Interviewer: What is the target here?

Designer: It is a bacterial RNA 2',3'-cyclic phosphodiesterase, an enzyme that acts on cyclic phosphate ends of RNA. The binder is a 69-residue minibinder built from three helices.

Interviewer: Here are the two starting sequences.
Target: MRLFIAIELPEPLKDRLERLKTNLPGATWTRRDTYHLTLRFLGDDIAEARLPELRAALAAVQMPAFDVTLRGVGRFPPQTRRPARVLWVGITPNPPLPRLYRAVENAVTGLGFPADDHDFSGHITLARFKSTQPEPSVEAFLKHHADFRADPFPAGAFHLFSSALTPQGARYAALAEFPLTFA
Starting binder: QEIEMTPEERRASRRLTRVFRRLMSAQIRGAGSAAARAQVERDLEEFDRLFERLSPRFGPDYVTLALLD

Predicted structure:
């Protein structure tokens, strides 16, 4: 199985992100039902028999729920001379989010999953590009939305997802939900 | 219908995903030192090689979909 761990976005925030969509040549926009904030990619070829241990380890992660604020838009790679591959929305610095990432990371490395080779940085993917050439309207999009900001939303849970790559795009299934605490 | 990958293609796709996540972390945090910026340039070259290797089989959308899990 191909597995990852993520926070889902509330419906009003998905509507806010849908309003960013515009006619950009070569863009494939994220489907409304697939917006997410990735905490950890676990890999592919994970045996289904490992799901009980993953659920148990992730269920032991406990911390207070916290607010997340989306802020700003960016491109990957950032060099304008290169073709854009991804458009993304950033996250206002928020200490509880890296702490949740670290708790999740420790839970999965305790099961023998390899540690990430990078520090956590959160983002929401808006669009992907298949173009082999720079597209000037990407720079116009980034300038137009440079001060994008959404209302804070409560991160009240995280999820274990499976994903499958299809000709029509990635398909996600929520395998488990792990609530955070509200007291 | 899931896309079936060879073992070599799966290995290349995993490497592309790791390089992408490292590059995104560096971009969002900012690469301040000359050594960090040089590493970003090496990682971008590897990203481009892997992307070009996988794109003829799966198209750019499939490769970038694998990055977005």
């Amino acid at each position: 199985m191909r597995l990852f761990i993520a926070i889902e976005l509330p419906e009003p925030l998905k509507d806010r992100l849908e309003r960013l969509k515009t006619n950009l040549p070569g863009a494939t926009w994220t489907r409304r039902d697939t917006y997410h904030l990735t905490l950890r990619f676990l890999g592919d070829d994970i045996a289904e028999a490992r799901l009980p241990e993953l659920r148990a380890a992730l269920a032991a992660v406990q911390m207070p729920a916290f607010d997340v604020t989306l802020r700003g838009v960016g491109r990957f790679p950032p060099q304008t001379r290169r073709p854009a591959r991804v458009l993304w929305v950033g996250i206002t610095p928020n200490p509880p989010l890296p702490r949740l990432y670290r708790a999740v990371e420790n839970a999965v490395t305790g099961l023998g999953f390899p540690a990430d080779d990078h520090d956590f940085s959160g983002h929401i993917t808006l669009a992907r590009f298949k173009s082999t050439q720079p597209e000037p309207s990407v720079e116009a999009f980034l300038k137009h939305h440079a001060d994008f900001r959404a209302d804070p939303f409560p991160a009240g849970a995280f999820h274990l997802f499976s994903s499958a790559l299809t000709p029509q795009g990635a398909r996600y299934a929520a395998l488990a939900e792990f609530p955070l605490t509200f007291a | 219908q899931e896309i079936e990958m060879t073992p070599e293609e799966r290995r290349a796709s995993r490497r592309l995903t790791r390089v992408f996540r490292r590059l995104m972390s560096a971009q969002i945090r900012g690469a301040g030192s000359a050594a960090a910026r040089a590493q970003v340039e090496r990682d971008l070259e590897e990203f481009d090689r892997l992307f070009e290797r996988l794109s003829p089989r799966f198209g750019p959308d499939y490769v970038t979909l694998a990055l977005l899990d």
What does the site on the target look like?

Designer: It is mixed. The target offers a greasy, aromatic surface, with Phe4, Phe41, Phe76, Val86, Trp88 and Leu165. Around it lie acidic residues (Asp44, Asp45, Asp117, Asp119) and basic ones (Arg2, Arg82, Arg85, Arg128, Lys130). The binder's helix 1 covers the acids and much of the aromatic surface, helix 2 faces Phe76 and the nearby arginines, and helix 3 and the C-terminal tail run along Arg128, Leu165 and Arg2. Everything we discuss, structures and outcomes alike, is a structure model's prediction; no experiment has checked it.

Interviewer: The first design carries E2Q + F20Q. Glu2 is in the binder's N-terminal loop, and Phe20 is in helix 1. What happens?

Designer: This design is expected to be a weaker binder than the start, which remains the best design so far. Gln2 still rests against the target's Ala164, as Glu2 did. Phe20 lay against the target's Phe76 and Val86, and Gln20 keeps no steady contact. The likely reason is that a polar side chain suits that greasy patch poorly.

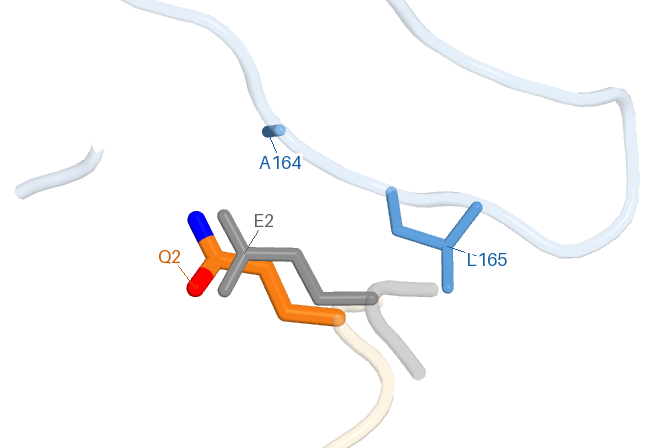
E2Q beside the target's Ala164 and Leu165, with the old side chain in gray, the new one in orange and the target's residues in blue. Here and below, any dashes link polar atoms that lie close in one sampled model; only those that persist from model to model count as bonds in the text.

Interviewer: Next is R18A + D69E, one mutation in helix 1 and one at the last residue of the tail.

Designer: The predicted effect is positive, and both mutations are carried forward. Arg18 gives up a salt bridge with the target's Asp117. Asp69 had a salt bridge with Arg2 and a hydrogen bond to Ser163; Glu69 instead bonds to Tyr172 and stays against Phe41. On paper that is a loss of charge pairing, so the contacts don't really explain the gain.

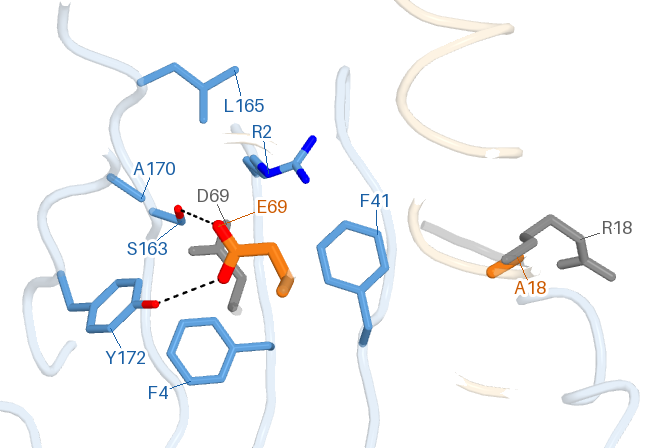
R18A and D69E, with the target's Arg2, Phe41, Ser163 and Tyr172 among the residues drawn.

Interviewer: Then R21E + L65H + E69L, spread over helix 1, helix 3 and the tail.

Designer: Binding is predicted to stay about level, so the best design so far is unchanged. Arg21 leaves the target's Thr38 and Phe41, and Glu21 only grazes His118 and His123. His65 trades Thr28 and Arg128 for Gly169. Leu69 touches Phe4 and Phe41, and its backbone bonds to Thr125. Gains and losses may simply offset each other.

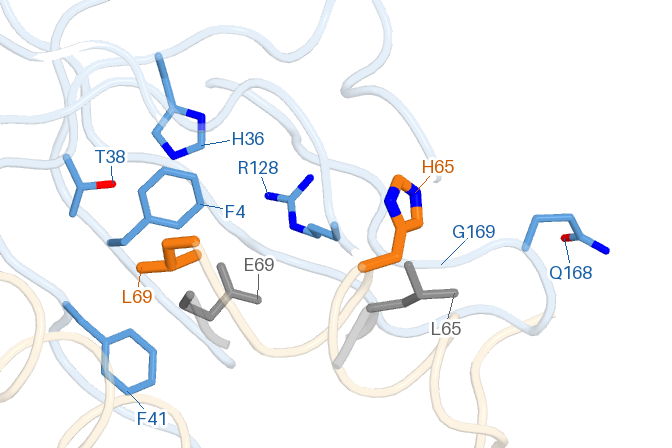
L65H and E69L near the target's Phe4, Phe41, Arg128 and Gly169.

Interviewer: What about I3T + I28G + E69Q? Ile3 is in the first loop, and Ile28 is near the end of helix 1.

Designer: The three together are predicted to diminish binding severely, and none is kept. Ile3 and Ile28 both lose their steady contacts, including those of Ile28 with the target's Trp88, Ser121 and His123. Gln69 reaches Phe4 and Tyr172, yet the whole binder settles in a shifted pose. Losing two greasy side chains at once is a plausible cause, though the design can't say which mutation matters most.

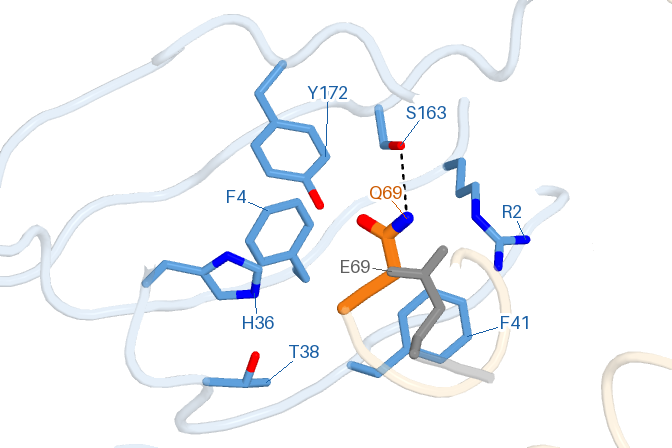
E69Q beside the target's Phe4, Thr38, Phe41 and Tyr172.

Interviewer: The next design has R29A + F47D, at the end of helix 1 and in helix 2.

Designer: It is expected to be a far weaker binder, so the best design so far stands. Arg29 held a salt bridge with the target's Asp119, and Ala29 holds nothing. Phe47 leaves Phe76, while Asp47 gains a salt bridge with Arg85. That new charge pair apparently doesn't make up for the two losses, whose shares can't be separated.

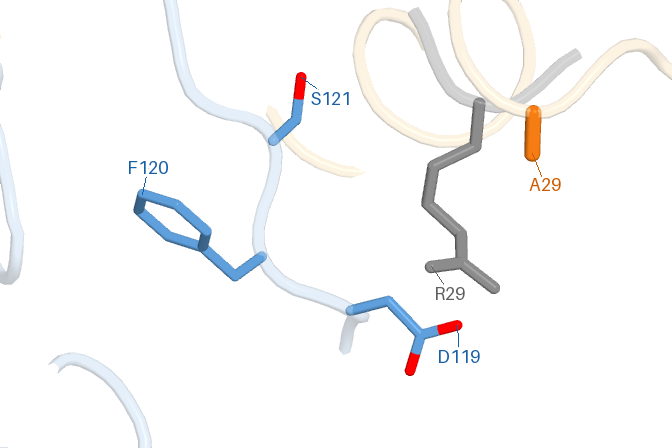
R29A by the target's Asp119, Phe120 and Ser121.

Interviewer: Now R21Y + L67M, in helices 1 and 3.

Designer: Little change is predicted, and neither mutation is adopted. Tyr21 keeps the target's Phe41 and swaps Thr38 for His118. Met67 has only a light touch on Arg2 and Leu165, where Leu67 sat more firmly on Leu165. Both swaps keep a sizeable side chain in place, which may be why so little moves.

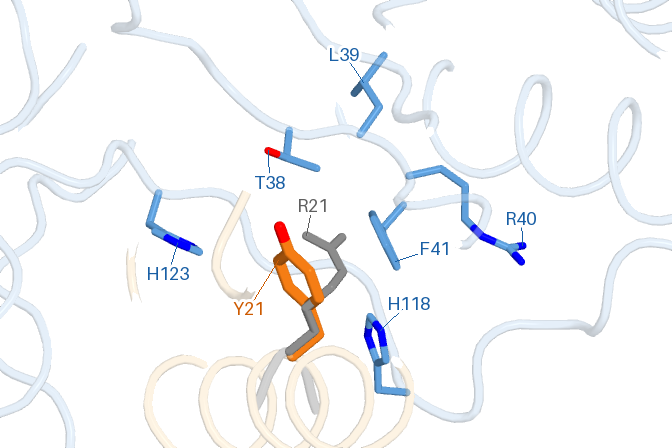
R21Y among the target's Thr38, Phe41, His118 and His123.

Interviewer: Then M5I + I28K, in the first loop and helix 1.

Designer: The predicted effect is strongly negative, and the best design so far is kept. Met5 rested on the target's Leu165, and Ile5 loses it. Ile28 had Trp88, Ser121 and His123; Lys28 only brushes Phe120 and Ser121, and the pose shifts. A charged lysine is probably a poor stand-in for a greasy residue beside Trp88, though M5I may contribute.

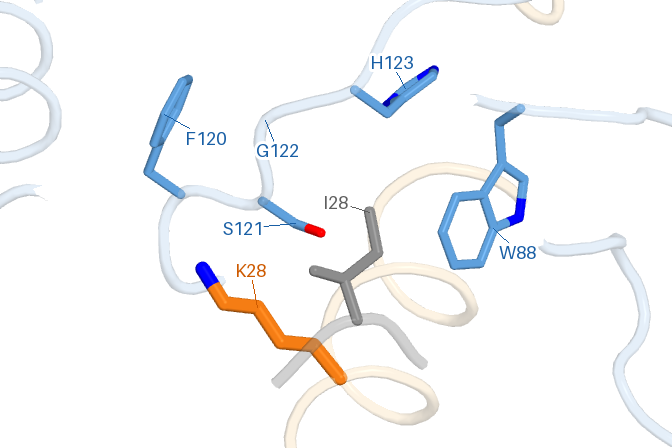
I28K near the target's Trp88, Ser121 and His123.

Interviewer: M24V + Y62L comes next, in the middle of helix 1 and in helix 3.

Designer: Binding is predicted to drop sharply, so neither is carried on. Met24 spans the target's Phe76, Trp88 and His123, whereas Val24 lightly meets Phe76 and Ser121. Tyr62 sat against Thr166 and Pro167, and Leu62 has no steady contact. The binder also shifts. Both new side chains are greasy but smaller, so lost reach is a reasonable guess.

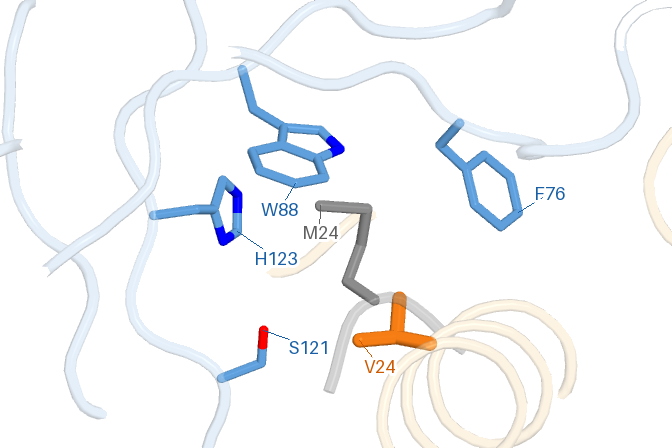
M24V facing the target's Phe76, Trp88 and His123.

Interviewer: And R10D + L68K + E69K? That changes charge at both ends of the binder.

Designer: It is expected to be a much weaker binder, leaving the best design so far in place. Arg10 had a salt bridge with the target's Asp45; Asp10 now faces Asp44 and Asp45, acid against acid. Lys68 sits close to Arg128, another pairing of like charges. Lys69 keeps Phe41 but loses the bond to Tyr172. Charge repulsion is the likely thread, without a way to rank the three.

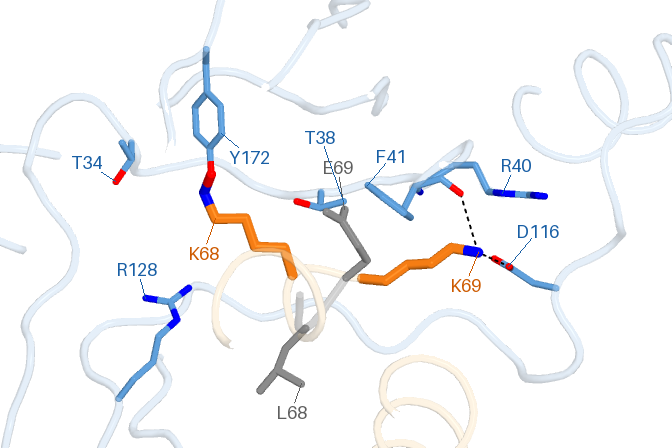
L68K and E69K near the target's Arg128, Phe41 and Tyr172, with the old binder laid onto the new pose.

Interviewer: R21Y returns in the next design, this time with D61N in helix 3.

Designer: The prediction is again roughly neutral, and the pair is not kept. Tyr21 sits on the target's His118 rather than on Thr38 and Phe41. Asp61 faced Lys130, and Asn61 merely grazes Thr28. Asn lacks the charge to pair with a lysine, but the loss seems to cost little in this setting.

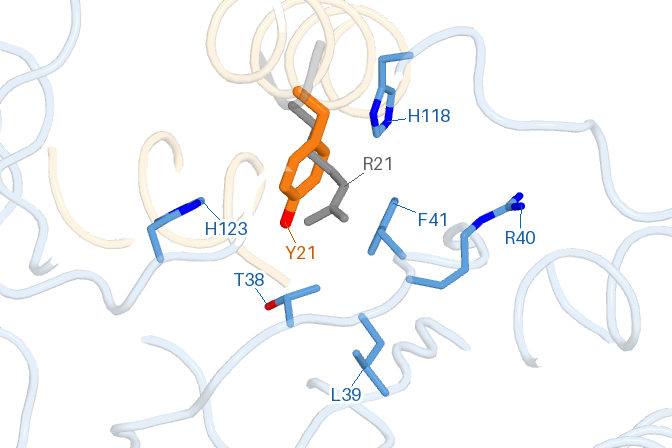
R21Y with the target's Thr38, Phe41, His118 and His123.

Interviewer: How about R10D + F20R, both in helix 1?

Designer: This one is predicted to diminish binding by a wide margin, and the best design so far doesn't change. Asp10 again faces the target's Asp44 and Asp45 in place of a salt bridge. Arg20 still touches Phe76 and gains a hydrogen bond to His123, but it loses Val86. Like charges at position 10 probably hurt; how much F20R adds is unclear.

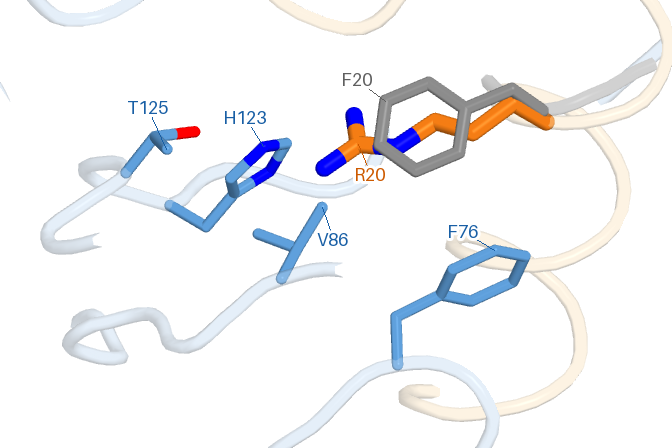
F20R beside the target's Phe76, Val86 and His123.

Interviewer: Next, D61Q + L67E, both in helix 3.

Designer: The design is expected to be a weaker binder, so both mutations are dropped. Gln61 loses the target's Lys130 and has only faint contacts nearby. Glu67 gains a salt bridge with Arg2 but gives up Leu165, and the pose shifts. The new charge pair may not repay the lost greasy contact, though D61Q could share the blame.

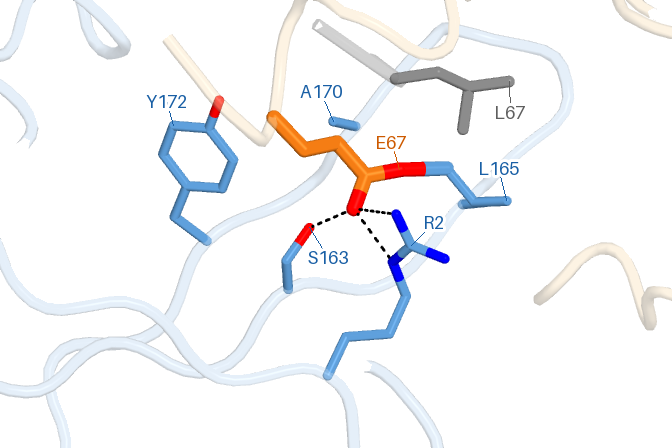
L67E near the target's Arg2 and Leu165, with the old binder laid onto the new pose.

Interviewer: Then T17I + F20Y + E69V, two mutations in helix 1 and one in the tail.

Designer: Together they are predicted to boost binding, and all three are carried forward. Ile17 keeps the target's Phe41 but loses Thr17's bond to Arg2. Tyr20 holds Phe76 and Val86 and adds contact and a hydrogen bond with His123. Val69 gives up Tyr172 and lies against Phe4 and Phe41. More greasy contact plus one well-placed polar group is a fair explanation, with the credit shared.

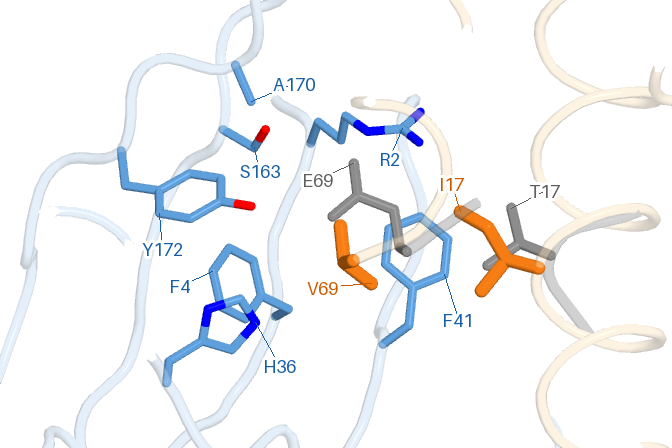
T17I and E69V around the target's Arg2, Phe4 and Phe41.

Interviewer: Now Y20F + R29A, on top of that design.

Designer: The predicted effect is negative, so Tyr20 and Arg29 stay. Phe20 keeps the target's Phe76, Val86 and His123 but can't make the hydrogen bond to His123, having no hydroxyl. Ala29 drops the salt bridge with Asp119. Either loss could account for the result.

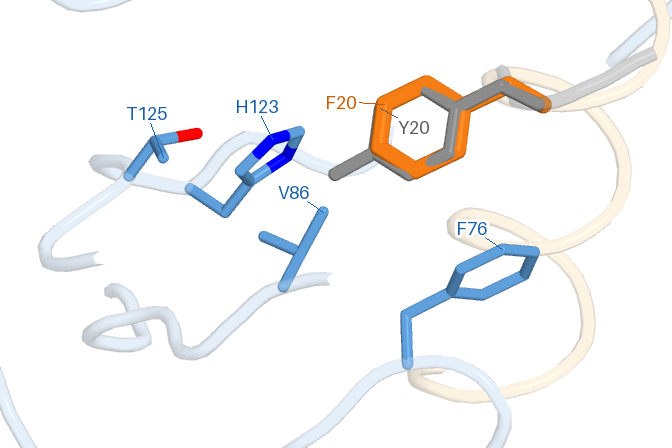
Y20F against the target's Phe76, Val86 and His123.

Interviewer: L44E + S55D + P60A follows, in helices 2 and 3.

Designer: No real difference is predicted, and the best design so far is retained. Leu44 leaves the target's Phe76 and Pro77, while Glu44 forms a salt bridge with Arg82 and a hydrogen bond to Gln79. Asp55 gains a salt bridge with Lys130, and Ala60 just grazes that lysine. Here new charge pairs may balance the lost greasy contact.

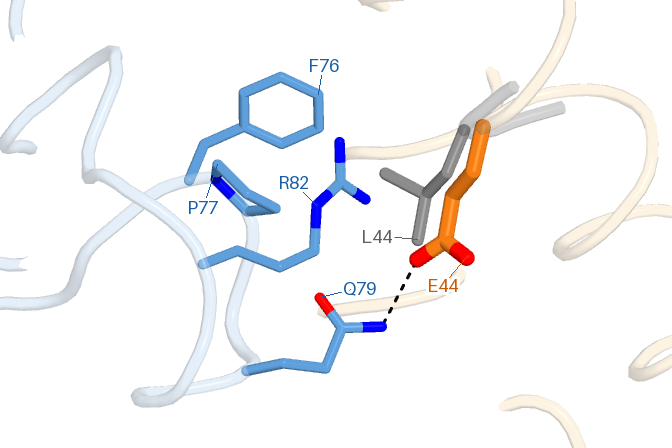
L44E with the target's Phe76, Pro77, Gln79 and Arg82.

Interviewer: What of F51Q + D61E, in helices 2 and 3?

Designer: Binding is predicted to hold steady, without improvement, so neither is adopted. Phe51 touched the target's Arg85 and Lys130, and Gln51 has only a weak contact with Arg85. Glu61 gains a salt bridge with Lys130 and a hydrogen bond to Thr28. An opposite charge near Lys130 may offset what position 51 loses.

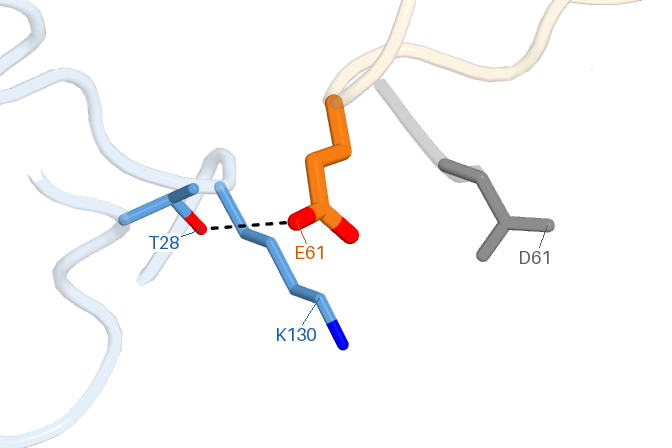
D61E near the target's Thr28 and Lys130, with the old binder laid onto the new pose.

Interviewer: Then R21K + A66M, in helices 1 and 3.

Designer: This design is expected to be a stronger binder, and both mutations are kept. Lys21 stays on the target's His118 but loses Arg21's bond to the backbone of Leu39. Met66 moves from Gly169 to Leu165, and its backbone bonds to Arg2. The longer, greasy Met66 could plausibly help beside Leu165, but the design doesn't isolate it from R21K.

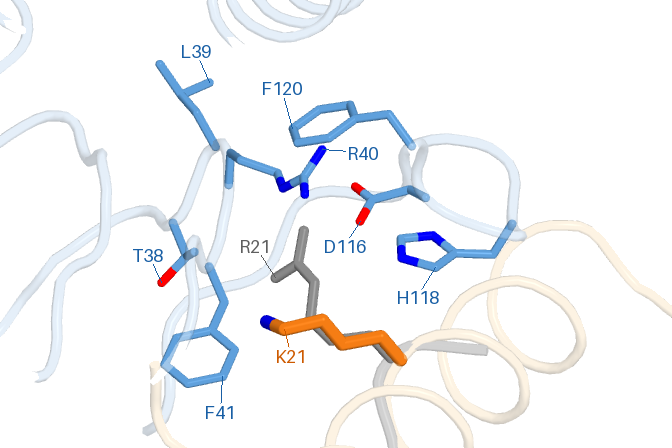
R21K near the target's Leu39, Phe41 and His118.

Interviewer: And Q27K + R29M + F51W, across helices 1 and 2?

Designer: A large loss of binding is predicted, so all three are rejected. Gln27 bonded to the backbone of the target's Arg75 and lay on Pro78 and Trp88; Lys27 has no steady contact. Met29 can't replace the salt bridge with Asp119, since it carries no charge. Trp51 keeps Arg85 and gains a bond to the backbone of Phe129, yet the pose shifts. The shares of the three can't be told apart.

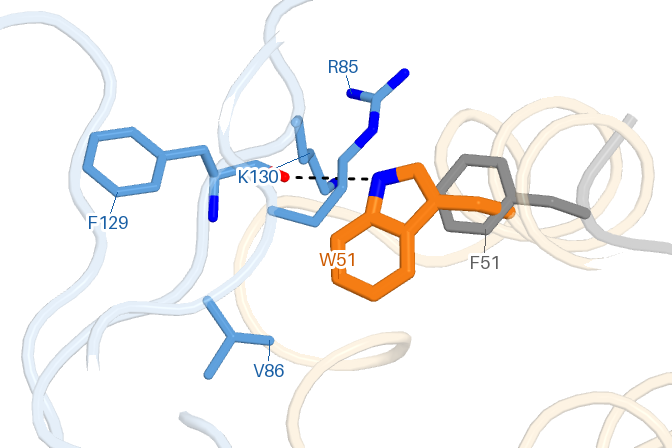
F51W beside the target's Arg85, Phe129 and Lys130.

Interviewer: Which design ends up best overall?

Designer: The one with R21K + A66M, built on the earlier gains. Relative to the start it carries T17I, R18A, F20Y, R21K, A66M and D69V, and it is predicted to be a far stronger binder.
Final binder: QEIEMTPEERRASRRLIAVYKRLMSAQIRGAGSAAARAQVERDLEEFDRLFERLSPRFGPDYVTLMLLV

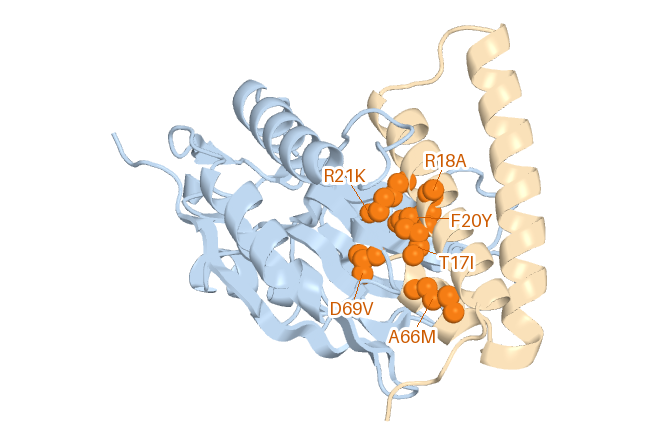
The whole final complex, with the target in pale blue, the binder in pale orange and the side chains that differ from the start as orange spheres.

Interviewer: What does this target want from a binder, then?

Designer: The predictions favor a helix 1 that is greasy in the middle and basic where it meets the acids. Position 20 wants an aromatic, with tyrosine the best supported: glutamine and arginine there both came in weaker designs. Met24 and Ile28 should stay large and greasy to cover the target's Phe76 and Trp88. Gln27 appears to suit its place by Arg75 and Pro78. Arg10 and Arg29 suit Asp44, Asp45 and Asp119; every design that changed either was predicted weaker, though always with another mutation alongside.

On the other side, Tyr62 and a greasy residue at 66 suit the surface around Leu165, and a small greasy residue at 69 suits Phe4 and Phe41. Position 21 is forgiving, and position 61 tolerates several polar residues, with an acid matching Arg128 and Lys130 best on charge.

What to avoid is acid facing the target's aspartates, base facing Arg128, and polar or shortened side chains against Phe76 and Trp88. A new salt bridge is no sure repayment for a lost greasy contact: it seems to break even at position 44 but not in the designs with F47D or L67E. Since most mutations came in company, these are leanings to test one at a time.